Fitting an antibody to a DUF2829 protein

How does a binder grip a surface where acidic and greasy side chains lie side by side? Covering a leucine or phenylalanine is usually favorable, but taking water away from a carboxylate is costly unless a hydrogen bond or counter-charge replaces it. That is the problem posed by this site on a DUF2829 domain-containing protein from Negativicutes, and our binder is an antibody Fv. All the structures here are computer models, and every effect on binding is predicted from them, with nothing measured.

The target sequence: MELKEGLLGFDTAIQLLKDDCKVTREKWVEQGKFIVYQKGYPKGIPCNKNTAEAWGLNEGDLFICNPYLQVRNEDGSHSMYSPSSDDVLAEDWCLYLTDDELAFNGLI

The starting Fv: VH: QVQLQESGGGLVNLGGSMTLSCVASGFDFDDYYMSWVRQTPEKTLELVAAISKSGILTYYPDTLKGRVTISRDNAKKTLYLQMSSLNFEDTALYYCARQSTDLHAEDYWGQGTTVTVSS VL: DIELTQSPPSLPVSLGDQVSISCRSSQSVLHSNGNNNLHWYLQKPGQSPKLVIYKVSNRYSGVPDRFSGSGSGTDFTLKISRVAAEDLGLYFCSQQYFLQRTFGSGTKLEIK

The two are predicted to dock like this:
């Protein structure tokens, strides 16, 4: 698959996420909404104050984080992404490319 | 210890075909984008192809599209380059290289395998 | 395509000299995130290229502090403050973004 490939199914979008690419749906592009793959921390990461309070740990205690998906929302905030059935069945998945990526690859 | 070992080079006839291999060890091959970069007899470096971790995304310079294919087998920790319709400009030392995602640079290169195109 | 032009193509030196190698790109390699993905490689005789400087000015692991890089946009410089014998060879600049990349024309650093 080359950079200019068209709209994709969710299975291909998952593979692209695991390739450290940003993915979006065509209908999300104008919103600036996209998904990323957070690989997690299988050996642990020092927990921050919020995590320590929530879990009854001490700040700095190692906390194992499994991989998960994140969404960048239209307002610029980030949250955990859980795909709906509409998302899973969608055929309008594509790479999310920045203006720099478009220009550098000769697309604008 | 990181190792990339290319093989499959040699003498080929004009218009012929060839497949190069690169066996990786000493690092998690599946976590790296990979590329083939060649060095001409004039010592010029040229990207031949690049491939994502899963192999799903590939990139070729416009001048090579249609006659070059990059692929990978993550179970065998091996990168491949297939070339066809070889011409004299394809004579070069072909390097396998891994791309560091954090650095956006090839941070380790193999020793290379030489392809010589003759008539 | 982004062309990278290095100068000089050959640079004869004495050990201990301070030297500079120039790399000029045909268009800006400065991304909207403020990074220039401009790197420097050294290929010693009989060896493969090795990363020396990444993202303009950052020394790769194990690279001595006599190497420094500078520049932005289209003009970049690699400087070696006291050339040692192990610094001799062929230097390439490179720009890279996502899957595409190009390499400079090369500068040979050799004994006078």
């Amino acid at each position: 698959m080359e950079l200019k490939e068209g709209l994709l199914g969710f299975d291909t979008a998952i593979q692209l996420l695991k390739d450290d690419c940003k993915v979006t749906r065509e209908k999300w592009v104008e919103q600036g909404k996209f998904i990323v793959y957070q690989k997690g921390y299988p050996k642990g990461i020092p927990c921050n104050k919020n995590t320590a309070e929530a879990w009854g740990l001490n700040e700095g205690d190692l906390f194992i984080c499994n991989p998960y998906l994140q969404v960048r929302n239209e307002d610029g905030s980030h949250s955990m992404y859980s795909p709906s059935s509409d998302d899973v069945l969608a055929e309008d998945w594509c790479l999310y490319l920045t203006d720099d990526e478009l220009a550098f690859n000769g697309l604008i | 210890q990181v190792q990339l070992q290319e093989s499959g080079g040699g003498l080929v006839n004009l218009g012929g075909s060839m497949t190069l291999s690169c066996v990786a060890s000493g690092f998690d091959f599946d976590d790296y984008y990979m590329s083939w970069v060649r060095q001409t007899p004039e010592k010029t470096l040229e990207l031949v192809a690049a491939i994502s971790k899963s192999g799903i995304l590939t990139y070729y310079p416009d001048t090579l599209k249609g006659r070059v294919t990059i692929s990978r087998d993550n179970a065998k920790k091996t990168l491949y380059l297939q070339m066809s319709s070889l011409n004299f400009e394809d004579t070069a030392l072909y390097y396998c290289a891994r791309q560091s995602t954090d650095l956006h640079a090839e941070d380790y290169w193999g020793q290379g395998t030489t392809v010589t195109v003759s008539s | 395509d982004i062309e990278l032009t290095q100068s000089p193509p050959s640079l004869p030196v004495s050990l201990g000299d301070q030297v500079s190698i120039s790399c000029r790109s045909s268009q800006s390699v400065l991304h909207s995130n403020g990074n220039n993905n401009l790197h420097w490689y050294l290929q010693k005789p009989g060896q493969s290229p090795k990363l020396v400087i990444y993202k303009v000015s950052n020394r790769y692991s194990g690279v001595p502090d006599r190497f420094s890089g500078s520049g932005s946009g289209t003009d970049f410089t690699l400087k070696i403050s006291r050339v040692a014998a192990e610094d001799l060879g062929l230097y390439f600049c490179s720009q890279q973004y996502f899957l595409q990349r190009t390499f400079g024309s090369g500068t040979k650093l050799e004994i006078k």

Numbering runs sequentially along each chain. Binder residues carry VH or VL, and residues without a chain label belong to the target. At the start, CDR-H2 lies against Met1 and the stretch from Gln15 to Asp20, while VL mainly meets Asp100, Glu101 and Phe104. Each mutant is built on, and compared with, the best design so far, which we call the incumbent.

Is the interaction with the target likely to be reinforced by VH I56L? Yes, likely reinforced. In CDR-H2, isoleucine rests against Gln15 and makes a backbone hydrogen bond with Met1. Leucine gives up these contacts in this model and meets Leu16. Moving the branch one carbon outward plausibly lets it reach a more hydrophobic partner. This mutant becomes the incumbent.

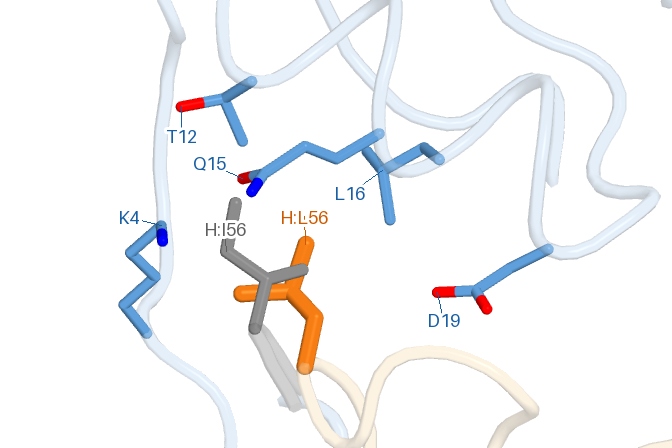
VH I56L near Gln15, Leu16 and Asp19, with the old side chain gray, the new one orange and target residues blue. Here and below, any dashes link polar atoms that lie close in one sampled model; the text follows the consensus of the predictions, so the two can differ.

What happens to binding when the Fv carries VH S54G? It probably deteriorates sharply. This CDR-H2 serine hydrogen-bonds to Asp19 through both backbone and hydroxyl. Glycine keeps only the backbone bond, and VH Lys53 loses its own backbone bond to Asp19. The likely lesson is that a covered carboxylate needs its donors, though glycine may also loosen the loop. We keep serine.

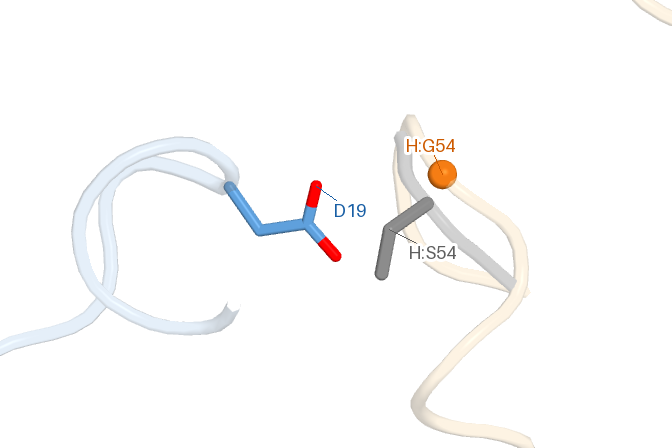
VH S54G beside Asp19.

Does VL Q100R give better affinity than the incumbent has? No, poorer predicted affinity. The CDR-L3 glutamine touches Phe104 and makes a backbone hydrogen bond to Asn105. Arginine stays against Phe104 and bonds to its backbone, but the Asn105 bond goes, as do the contacts of VH Tyr59 with Asn105 and Gly106. Its charge finds no acidic partner, which may make this a poor trade. Glutamine stays.

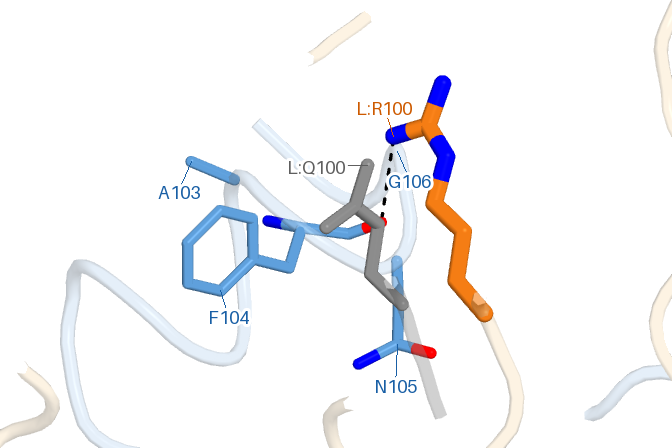
VL Q100R with Phe104, Asn105 and their neighbors.

Where does VH T58I belong: stronger binder, weaker binder or no change? No change is predicted. This CDR-H2 threonine only grazes Leu107, and isoleucine finds no lasting contact at all. Extra hydrophobic surface presumably earns nothing without something to cover, and the incumbent stands.

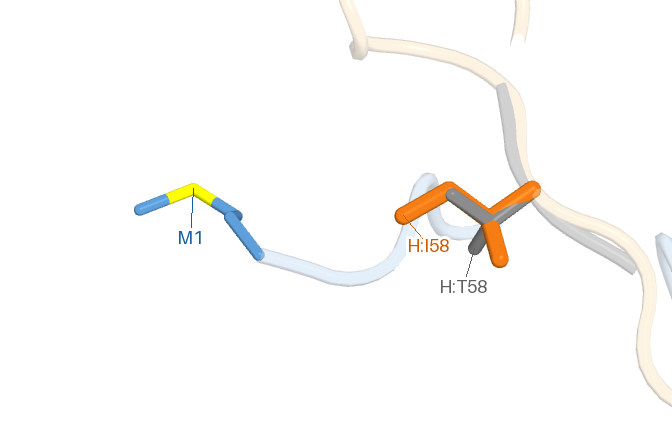
VH T58I near Met1.

Suppose we swap in VH T58Y/VL F98N. Is that an upgrade for binding? No, a predicted downgrade. The pose shifts, and VH Tyr58 meets Glu2 and Lys4, making a backbone hydrogen bond with Glu2. In CDR-L3, however, a phenylalanine that touches Cys21, Asn105, Leu107 and the target's Leu97 becomes an asparagine that merely brushes Asn105. Losing that broad, largely nonpolar contact is a plausible cause, but we cannot separate the mutations. Neither is kept.

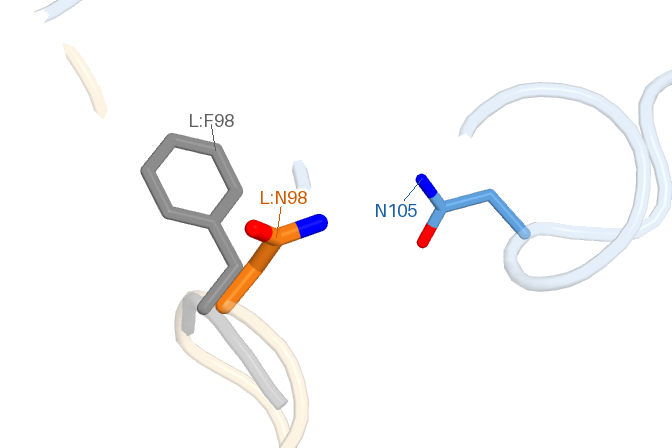
VL F98N near Asn105, with the old binder laid onto the new pose.

Is VH S52T/VL L99M likely to reinforce the interaction? No, it is likely left as is. In CDR-H2, threonine preserves the hydroxyl of serine, along with its hydrogen bond and close contact to Asp19. In CDR-L3, methionine makes the same backbone bond to Asn105 as leucine. Both substitutions conserve the local chemistry, and the incumbent remains.

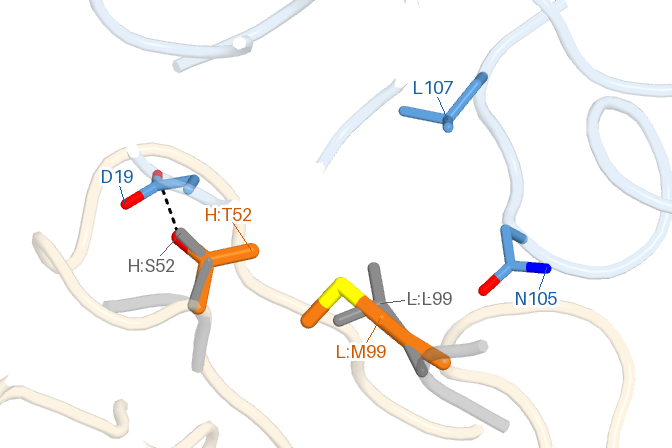
VH S52T/VL L99M with Asp19, Asn105 and Leu107.

What becomes of binding with VH S52I/VL Y97L? It probably improves. VH Ile52 still lies against Asp19 but cannot hydrogen-bond to it. In CDR-L3, leucine gives up the tyrosine's hydrogen bond to Glu101, keeps contact with Glu101 and Phe104, and adds Asp100 and a backbone bond to Asn105. The pose shifts, and VH Leu56 picks up Gln15 and the backbone bond with Met1. A closer overall fit may outweigh the lost polar bonds, though this pair alone cannot tell us which mutation is responsible. Both enter the incumbent.

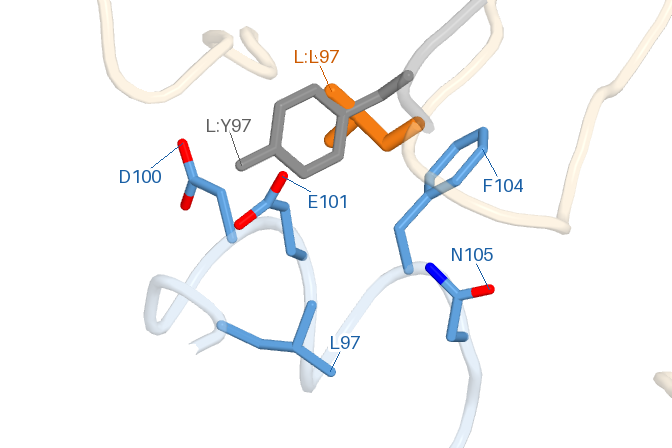
VL Y97L with target residues Leu97, Asp100, Glu101, Phe104 and Asn105.

Does VL H31R raise affinity above the incumbent's? No, the computed affinity is poorer. The CDR-L1 histidine skims Glu101, and arginine only skims Asp100 and Glu101, forming no salt bridge. Meanwhile VL Val29 leaves Phe104, and VL Leu30 loses its backbone bond to Asp100. A positive charge near acids seems insufficient when the loop's other contacts suffer. Histidine stays.

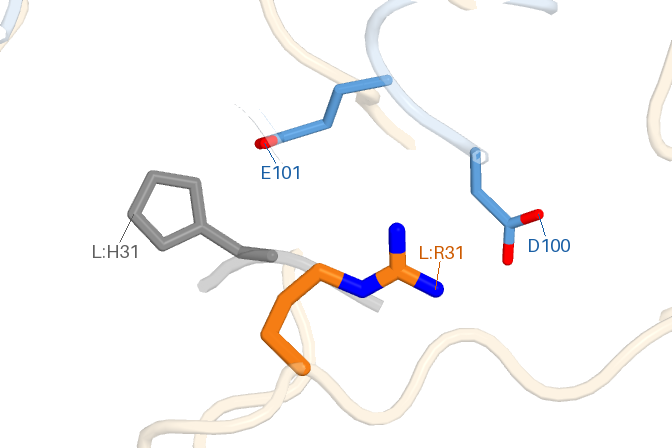
VL H31R beside Asp100 and Glu101.

Stronger binder, weaker binder or no change: which describes VH S54N/VL L30D? A much weaker binder is predicted, with no reliable pose from which to read new contacts. In the incumbent, VH Ser54 bonds to Asp19, and the backbone of VL Leu30 in CDR-L1 bonds to Asp100. Asparagine may be too bulky for the serine's place, and aspartate may be repelled by Asp100. Either or both could be at fault, and both are dropped.

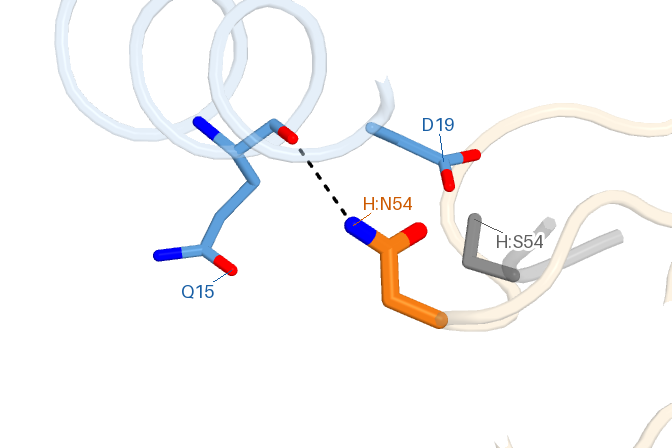
VH S54N near Gln15 and Asp19.

Would swapping in VL T102I be an upgrade? Yes, a predicted upgrade. This CDR-L3 threonine hardly reaches Phe104, whereas isoleucine settles against it. Replacing a hydroxyl with a larger hydrocarbon group suits an aromatic neighbor, apparently enough to offset losing the backbone bond from VL Leu30 to Asp100. The mutant takes over as incumbent.

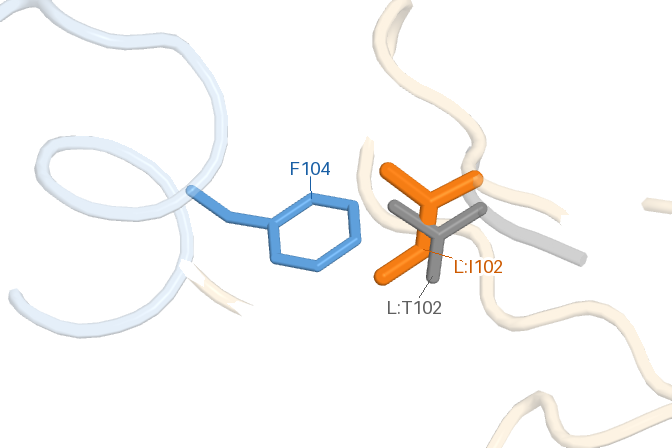
VL T102I beside Phe104.

Is VH K53E likely to strengthen the interaction? No, it is likely to undermine it severely. The CDR-H2 lysine lies along Asp19 and forms a salt bridge with Asp20, although it also sits near Lys39. Glutamate loses the bridge, touches Gln15 and brings negative charge close to Asp19, while VH Ser54 loses its backbone bond to that residue. The acidic pair evidently matters more here than Lys39 does. Lysine stays.

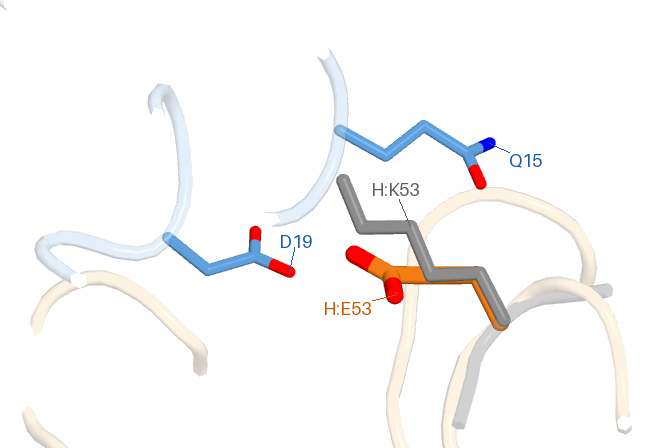
VH K53E near Gln15 and Asp19, with the old binder laid onto the new pose.

What happens to binding if the Fv carries VH I52H? It probably deteriorates badly. Isoleucine sits against Asp19 and Cys21, but the histidine mutant has no dependable pose. Serine, threonine and isoleucine have all been accommodated here, so a rigid ring may simply not fit, although no new contacts can confirm that. The incumbent holds.

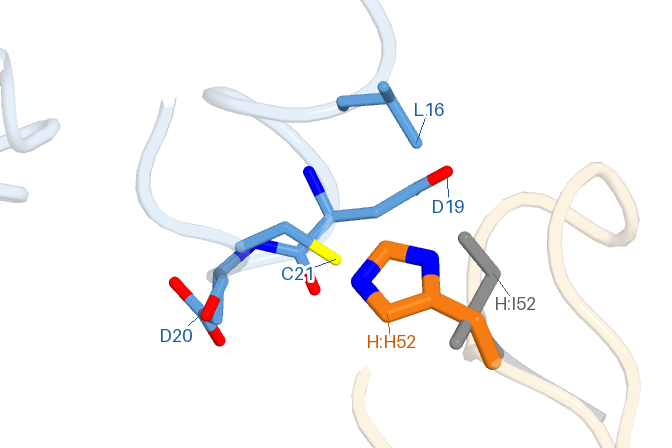
VH I52H laid onto the earlier design's pose, near Leu16, Asp19, Asp20 and Cys21.

Does VH L57F offer better affinity than the incumbent? No, poorer affinity is expected. This CDR-H2 leucine touches Met1 and Leu3. Phenylalanine keeps those and adds Glu2, Leu16 and Leu95, yet neighboring VH Thr58 loses its side-chain hydrogen bond to the Met1 backbone. The ring may disturb how the loop lies along the target's N-terminus, so touching more need not mean fitting better. We keep leucine.

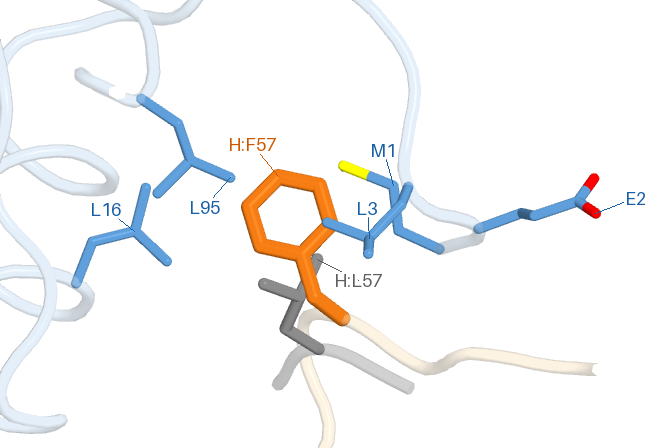
VH L57F among Met1, Glu2, Leu3, Leu16 and Leu95.

How should we sort VH I52S: stronger, weaker or unchanged? Weaker, by prediction. Restoring serine restores the hydrogen bond to Asp19 but gives up Cys21. Farther along, VH Thr58 loses its side-chain bond to Met1, VH Tyr59 leaves Leu3 and VH Tyr60 leaves Glu2. This reversion isolates a benefit of isoleucine in the present design, perhaps because it helps seat the whole loop. Isoleucine stays.

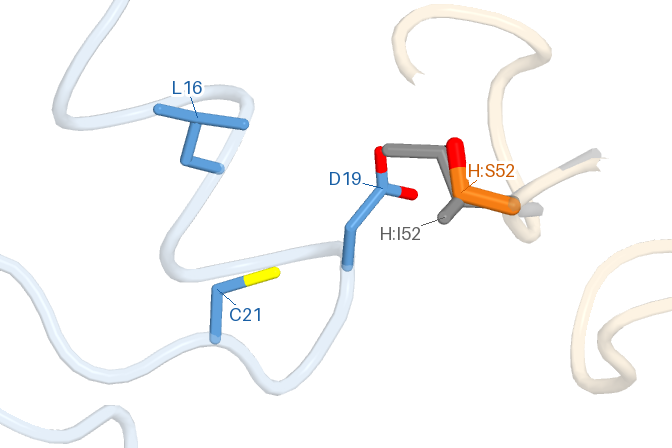
VH I52S near Leu16, Asp19 and Cys21.

Suppose we put in VL V29G. Is that an upgrade? No, the prediction is more of a wash. The CDR-L1 valine touches Phe104, while glycine only just reaches Asp100. In exchange, VL Leu30 comes against Asp100 and VL His31 makes a backbone bond to it. The gains may balance the loss, and the incumbent is unchanged.

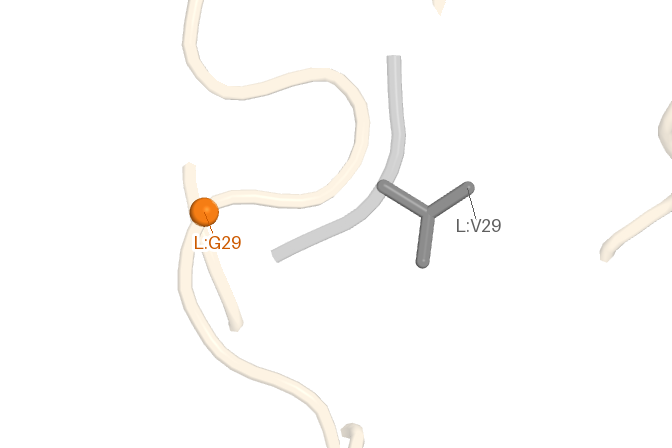
VL V29G with the old binder laid onto the new pose and no target residue close enough to draw.

Is the interaction likely to be reinforced by VL L99F? No, likely undermined. Leucine contributes a backbone hydrogen bond to Asn105, and phenylalanine keeps it while adding contact with Leu3. These contacts do not explain the decline. Leucine is retained.

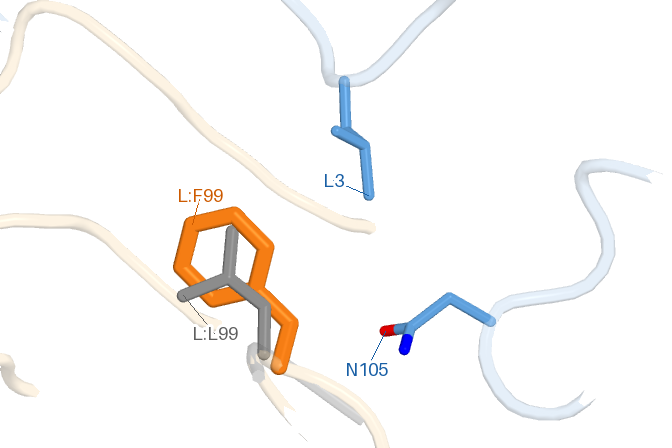
VL L99F with Leu3 and Asn105.

What does VL L97V/I102T do to binding? Binding probably deteriorates. Valine keeps Glu101, Phe104 and the backbone bond to Asn105 but no longer reaches Asp100, and threonine lets go of Phe104. Across the interface, VH Leu57 and VH Thr58 lose their hold on Met1. Since I102T undoes an earlier predicted gain, we cannot assign the loss to valine. Neither mutation is kept.

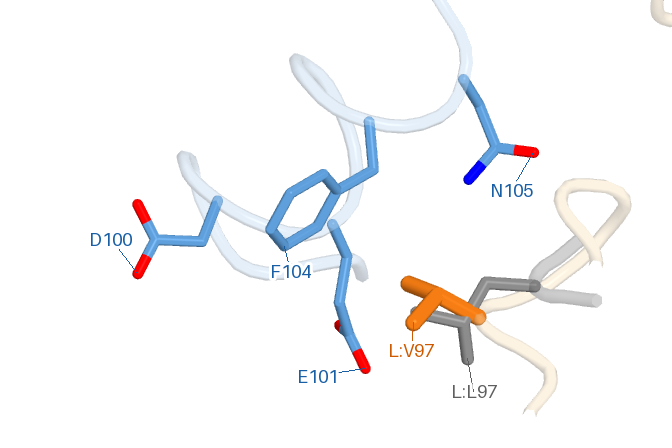
VL L97V with Asp100, Glu101, Phe104 and Asn105.

Does VH L56V/VL L97I give better affinity than the incumbent? No, poorer predicted affinity. VH Val56 keeps Gln15 and the backbone bond with Met1 but loses Leu16. VL Ile97 loses Asp100 while keeping the leucine's other contacts, and new hydrogen bonds from VL Ser32 to Glu101 do not rescue the mutant. Both replacements branch close to the backbone and may lack leucine's reach, though their separate costs are unknown. Both leucines stay.

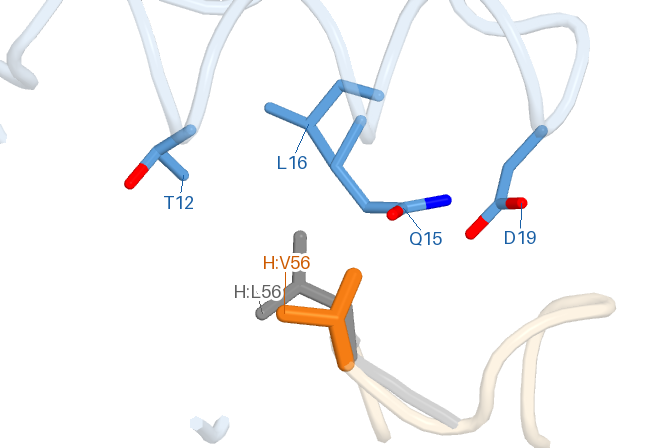
VH L56V near Thr12, Gln15, Leu16 and Asp19.

The best design overall therefore carries VH S52I/I56L and VL Y97L/T102I. Its interface is confidently modelled, and it is predicted to bind far better than the starting Fv.

The final Fv: VH: QVQLQESGGGLVNLGGSMTLSCVASGFDFDDYYMSWVRQTPEKTLELVAAIIKSGLLTYYPDTLKGRVTISRDNAKKTLYLQMSSLNFEDTALYYCARQSTDLHAEDYWGQGTTVTVSS VL: DIELTQSPPSLPVSLGDQVSISCRSSQSVLHSNGNNNLHWYLQKPGQSPKLVIYKVSNRYSGVPDRFSGSGSGTDFTLKISRVAAEDLGLYFCSQQLFLQRIFGSGTKLEIK

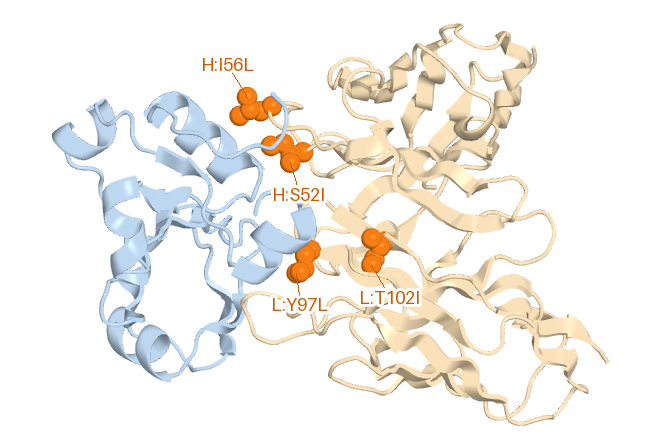
The final complex, with the target pale blue, the binder pale orange and side chains that differ from the start shown as orange spheres.

So what does this target want? At Asp19 and Asp20, the predictions favor a small hydroxyl at VH 54 and a positive charge at VH 53, with VH Tyr33 bonding to the Asp19 backbone. Around that polar center they favor aliphatic side chains: isoleucine at VH 52 against Asp19 and Cys21, leucine at VH 56 reaching Leu16, and leucine at VH 57 against Met1 and Leu3. VH Thr58 hydrogen-bonds along the target's N-terminus.

On the VL side, the predictions favor isoleucine at VL 102 against Phe104, and glutamine over arginine at VL 100. Leucine at VL 97 and phenylalanine at VL 98 also look worth keeping, though both were changed only alongside other mutations. The backbone of CDR-L3 holds Asn105.

The predictions argue against an acid at VH 53, glycine at VH 54, arginine at VL 31, and rings at VH 52, VH 57 or VL 99. They favor a binder that keeps its polar partners for Asp19 and Asp20 and meets the neighboring hydrophobic residues with side chains just large enough to fit.